Reading a minibinder interface through single swaps

The target is a blue (type 1) copper domain-containing protein from an Acidobacteriota bacterium, possibly just one domain of it.

Target sequence: MKGPRAVAVAVSVLALTAGAHTLDAGGKDRDSTPSHIVVAFGAGLNTAQPGNTPNHHIIPQEFTVRITHAKKLDGTVVVVPATVNFIVSGFHWPWVYNNGVTLEEVQSHVPAAGLFVNYNVDVFAKGVDPGTPPTFANAGVNPSGVMNRTDSFGFSMPGTYLVICNVRGHFIDGMYAWIHVVDEDDN

Starting binder: MSLTEKGMEKVDEILKGKSLEEILSEETGDALFEAFKEFLRESGDPDDLEMLVFLLMKNGLSVFGSFNEEEKEKIYNFITEKAYEVIEYLSK

Every structure and binding outcome here is a model's prediction, not a measurement.

Problem: Is E50D, in binder helix 4, predicted to strengthen or weaken binding?

Solution: To weaken it greatly. E50 lies against the target's F91 and L115 and hydrogen-bonds to its H170, while the variant has no reliable pose. Aspartate keeps the charge but is one carbon shorter, so reach probably matters here.

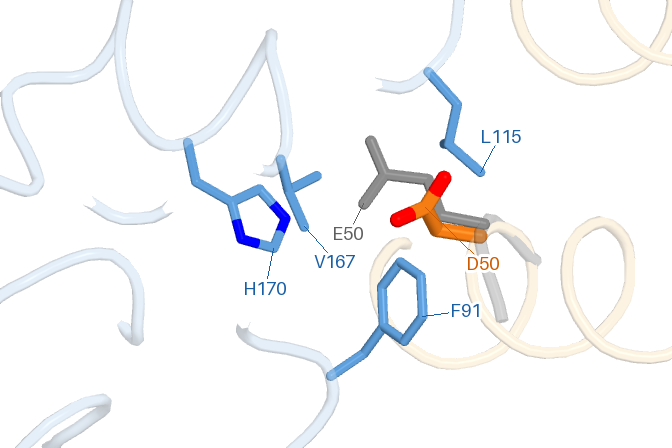
E50D overlaid on the earlier pose near target F91, L115 and H170, with the old side chain gray, the new orange and target residues blue. Dashes in these pictures mark polar contacts in a single prediction; the text follows the consensus of the predictions, so the two can differ.

Problem: Is F54E, in helix 4, bad news for predicted binding?

Solution: Yes, it is bad news. F54 nestles among the target's F91, L115, F116, D129, P130 and G131, and with glutamate the model cannot place the binder confidently. A largely nonpolar site probably misses the ring, and D129 may repel the new charge.

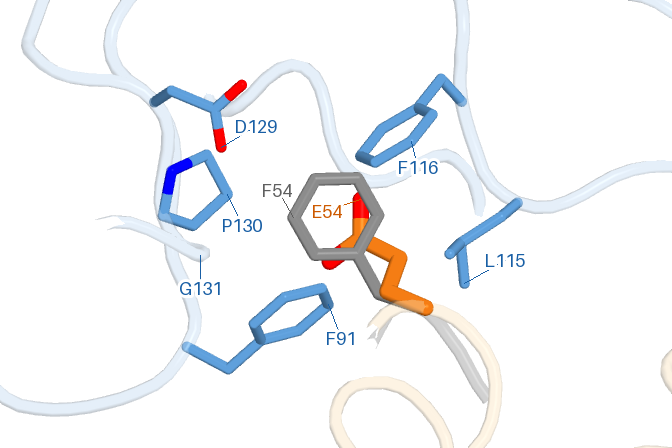
F54E overlaid on the earlier pose, with target F91, L115, F116 and D129.

Problem: Would ordering D47T, in helix 4, be expected to give a better binder?

Solution: No, a far worse one. D47 hydrogen-bonds to the target's H56 and H170, and the variant finds no dependable pose. Threonine's lone hydroxyl seems a poor substitute for a carboxylate serving both histidines.

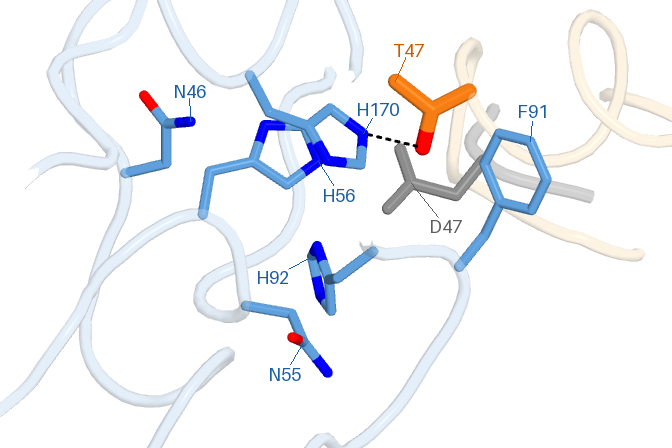
D47T with target H56, H92 and H170.

Problem: Does T80V, in helix 6, favour or disfavour predicted binding?

Solution: It strongly favours it, and is carried forward. T80 has no lasting target contact, whereas valine rests against the target's G114, and binder D45 now meets target N46. Replacing a hydroxyl with a methyl plausibly suits close packing against glycine's exposed backbone.

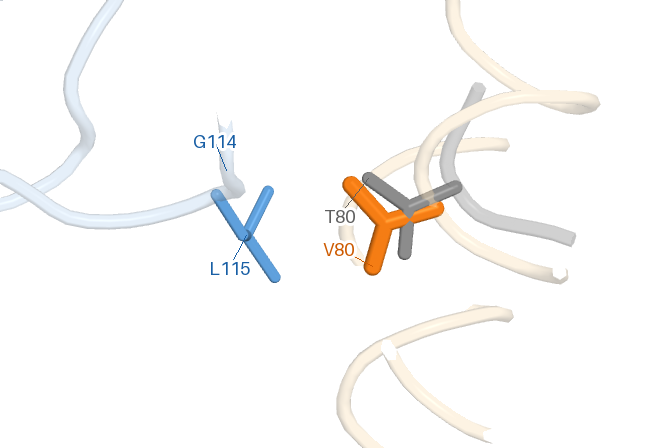
T80V with target G114 and L115.

Problem: Going by the predictions, should D45A, in the loop before helix 4, be avoided?

Solution: Yes, modelled binding drops sharply. D45 touches the target's N46, and alanine leaves the pose uncertain. The aspartate may offer that amide a polar partner, or steady the start of its own helix.

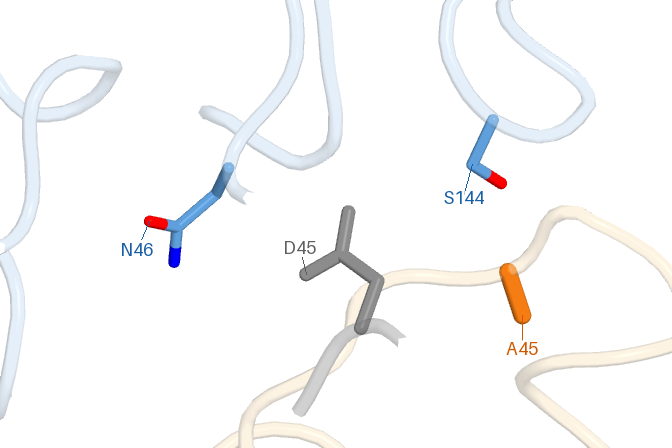
D45A overlaid on the earlier pose, with target N46 and S144.

Problem: Is D47L predicted to strengthen or weaken binding?

Solution: To weaken it severely. D47 now hydrogen-bonds to the target's N46 as well as H56 and H170, while leucine yields no trustworthy pose. Leucine is similar in shape but cannot make these bonds. Together with threonine, it suggests that the carboxylate is what counts.

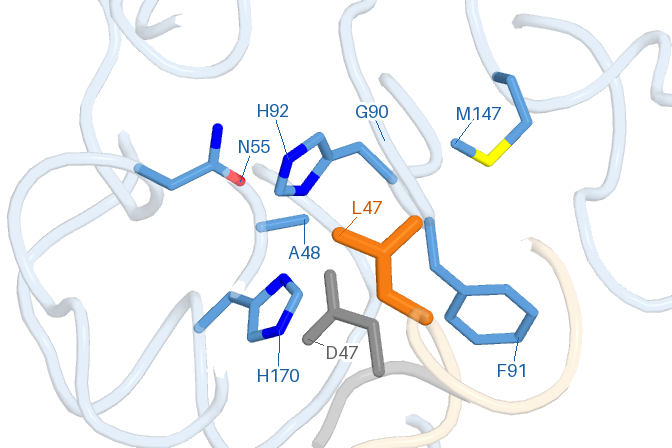
D47L with target N55, F91, H92 and H170.

Problem: Is K58I, in helix 4, bad news for modelled binding?

Solution: Yes, very bad news. K58 forms a salt bridge with the target's D129 and a hydrogen bond with its T132. Isoleucine can offer neither, which probably explains why the variant lacks a convincing pose.

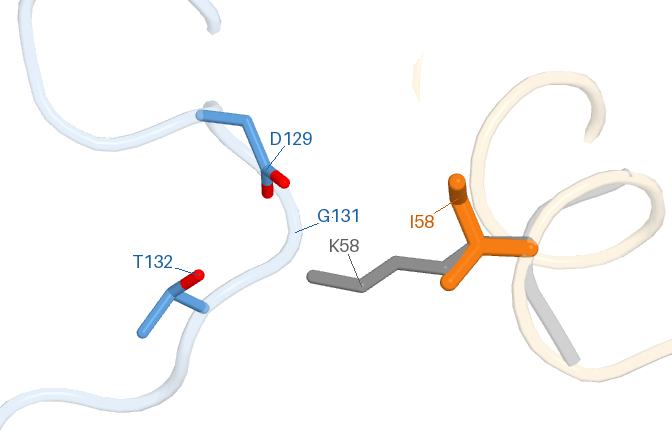
K58I overlaid on the earlier pose, with target D129, G131 and T132.

Problem: Would ordering V80L be expected to improve on the best design so far?

Solution: Yes, it gives a better predicted binder, and leucine is kept. Valine touches only the target's G114, while leucine also reaches L115. From threonine to valine to leucine, this position appears to reward nonpolar surface and then length.

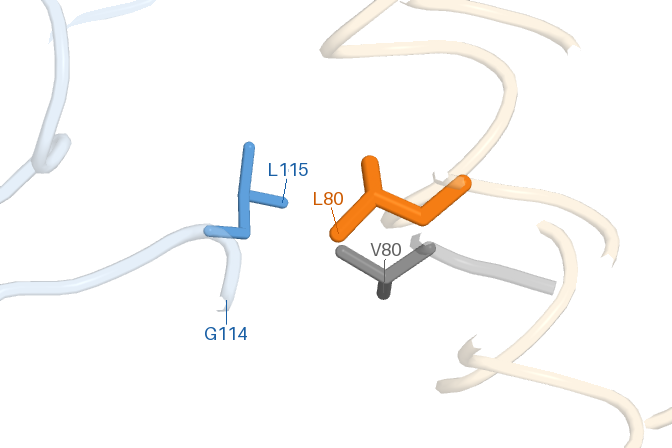
V80L with target G114 and L115.

Problem: Does L90T, in helix 6, favour or disfavour computed binding?

Solution: Neither, it seems, so L90 stays. Leucine has no persistent target contact here, and threonine only grazes the target's P50 in a shifted pose. There is probably little to lose or gain at this edge.

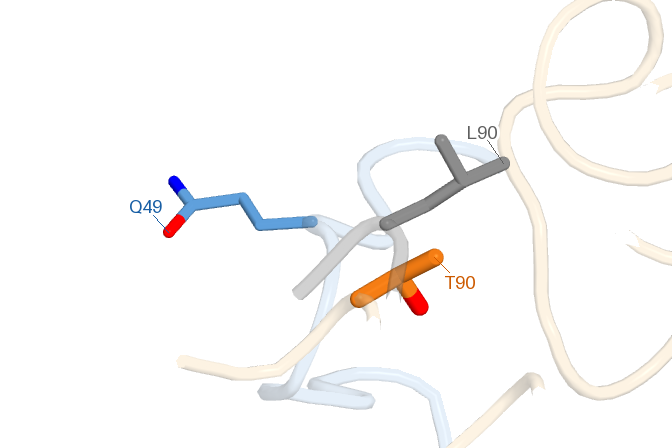
L90T with target Q49.

Problem: Going by the predictions, should I87V, in helix 6, be avoided?

Solution: Yes, modelled binding drops. Neither residue keeps a contact with the target, so the contacts do not explain this. The missing methyl might matter to the binder's own packing.

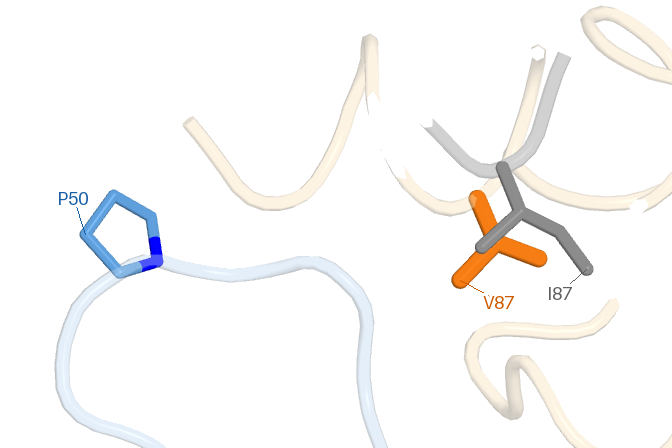
I87V with target P50.

Problem: Is Y76I, in helix 6, predicted to strengthen or weaken binding?

Solution: Neither; predicted binding stays about the same, and Y76 remains. Tyrosine merely brushes the target's L115, and isoleucine loses that touch. So marginal a contact apparently contributes little.

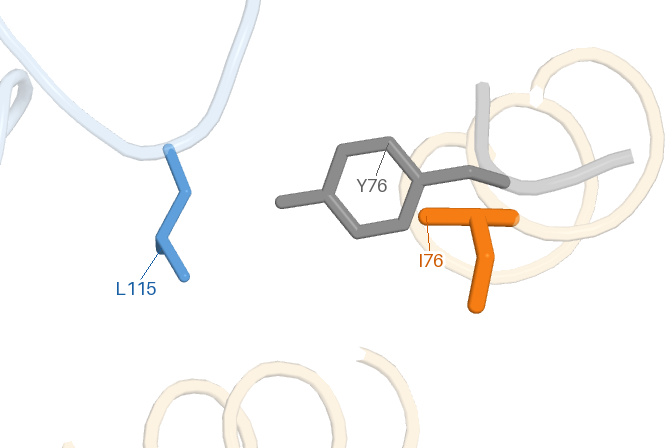
Y76I with target L115.

Problem: Is S91T, at the end of helix 6, bad news for predicted binding?

Solution: No, neither good nor bad, and it is not kept. Serine has no regular partner on the target. Threonine settles against the target's A48, and binder D45 gains a hydrogen bond to target N46. Added contacts do not guarantee a better prediction.

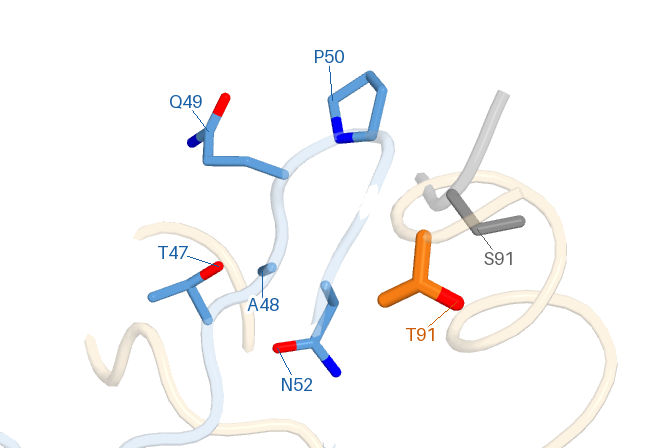
S91T with target T47, A48, Q49 and P50.

Problem: Would ordering P46E, at the start of helix 4, be expected to give a better binder?

Solution: No, a worse one. Proline makes no consistent target contact, and glutamate only skims the target's N52 and P54. That hardly explains the loss, but proline's rigidity may help position its neighbours D45 and D47.

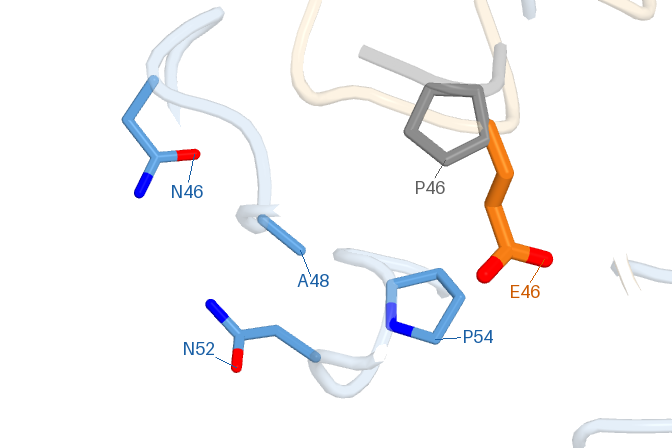
P46E with target N46, N52 and P54.

Problem: Does M51E, in helix 4, favour or disfavour predicted binding?

Solution: It strongly disfavours it. Methionine lies against the target's F91 and M147, while glutamate holds no contact and the binder shifts. In this design, a charge seems unable to replace that nonpolar packing.

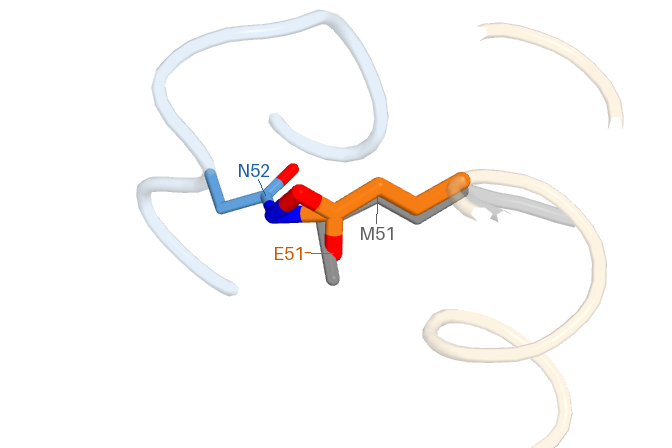
M51E with target N52, the old binder overlaid on the new pose.

Problem: Going by the predictions, should F54Y be avoided?

Solution: No, it boosts modelled binding and is carried forward. The pose shifts, yet tyrosine retains all of phenylalanine's target neighbours and adds a hydrogen bond to D129. Unlike glutamate, it preserves the ring, and its hydroxyl can donate to the acid, which likely explains the gain.

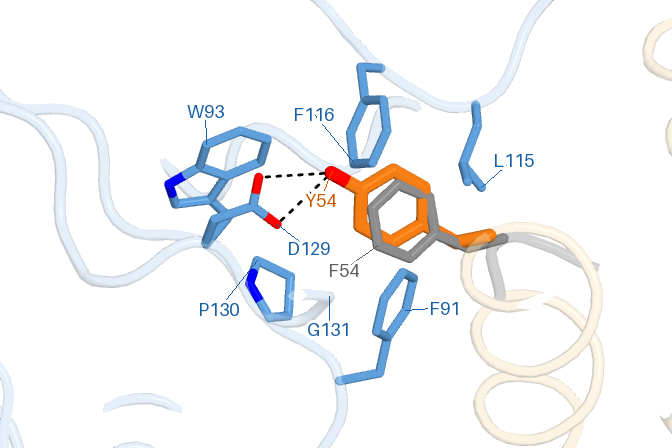
F54Y with target F91, L115, F116, D129 and P130.

Problem: With Y54 in place, is M51E predicted to strengthen or weaken binding?

Solution: Neither; predicted binding is about level, and M51 stays. Methionine now touches the target's F91 and V141, and glutamate keeps the F91 contact as the pose moves. Only Y54 separates this from the earlier M51E variant, so its extra anchoring may make position 51 more forgiving.

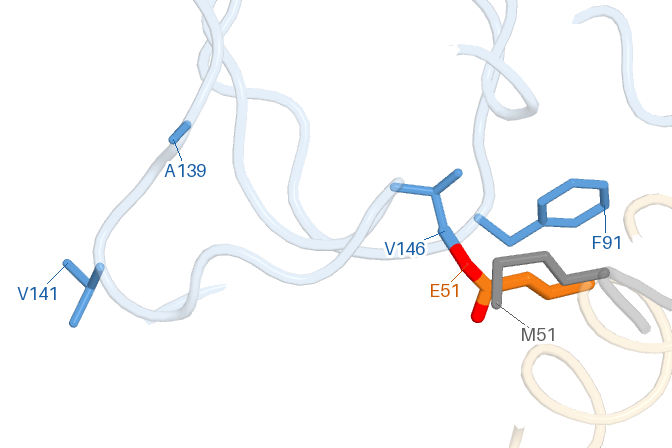
M51E with target F91, V141 and V146.

Problem: Is L55P, in helix 4, bad news for predicted binding?

Solution: Yes, very bad news. Leucine leans on the target's G131, and proline loses that contact. The pose shifts, and binder E50 gains packing against target H170. Proline lacks the backbone NH needed in mid-helix, so it probably distorts the helix carrying most of the interface.

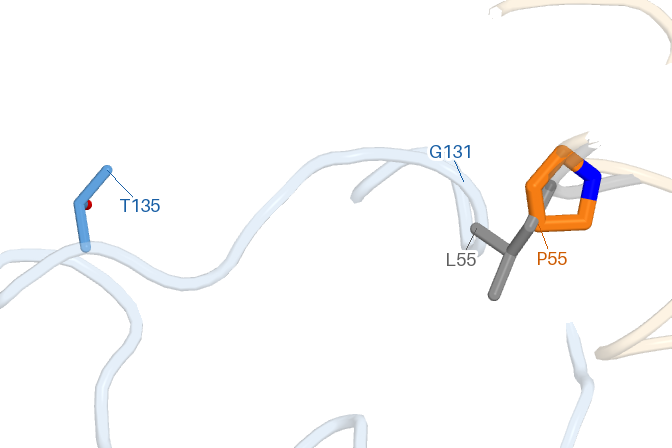
L55P with target G131 and T135.

The best design overall carries F54Y and T80L, the latter reached through valine. It is predicted to bind far better than the start, with a confidently modelled interface.

Final binder: MSLTEKGMEKVDEILKGKSLEEILSEETGDALFEAFKEFLRESGDPDDLEMLVYLLMKNGLSVFGSFNEEEKEKIYNFILEKAYEVIEYLSK

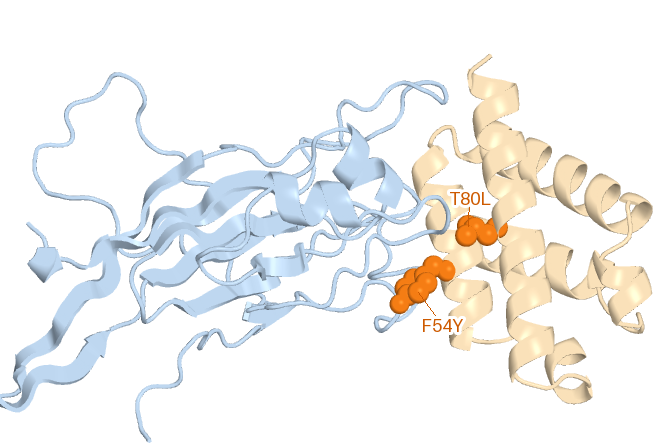
The final complex, with the target pale blue, the binder pale orange and side chains that differ from the start as orange spheres.

What does this target want from a binder? The predictions favour an intact helix 4 with polar anchors on either side of a nonpolar centre. At one end, aspartate at binder position 47 bonds to the target's H56 and H170, glutamate at 50 reaches H170, and the loop aspartate at 45 meets N46. At the other, lysine at 58 pairs with the target's D129. Between them, position 54 wants an aromatic ring against the target's F91, L115 and F116, preferably tyrosine for its bond to D129. Methionine at 51 and leucine at 55 flank it, and on helix 6, leucine at 80 covers the target's G114 and L115.

The predictions argue against shortening E50, removing the charges at 45, 47 or 58, placing an acid at 54 or putting proline at 55. Glutamate at 51 is tolerated only alongside Y54, and brings no gain. P46 and I87 are worth keeping for reasons the contacts leave unclear, while the swaps tried at 76, 90 and 91 make little predicted difference.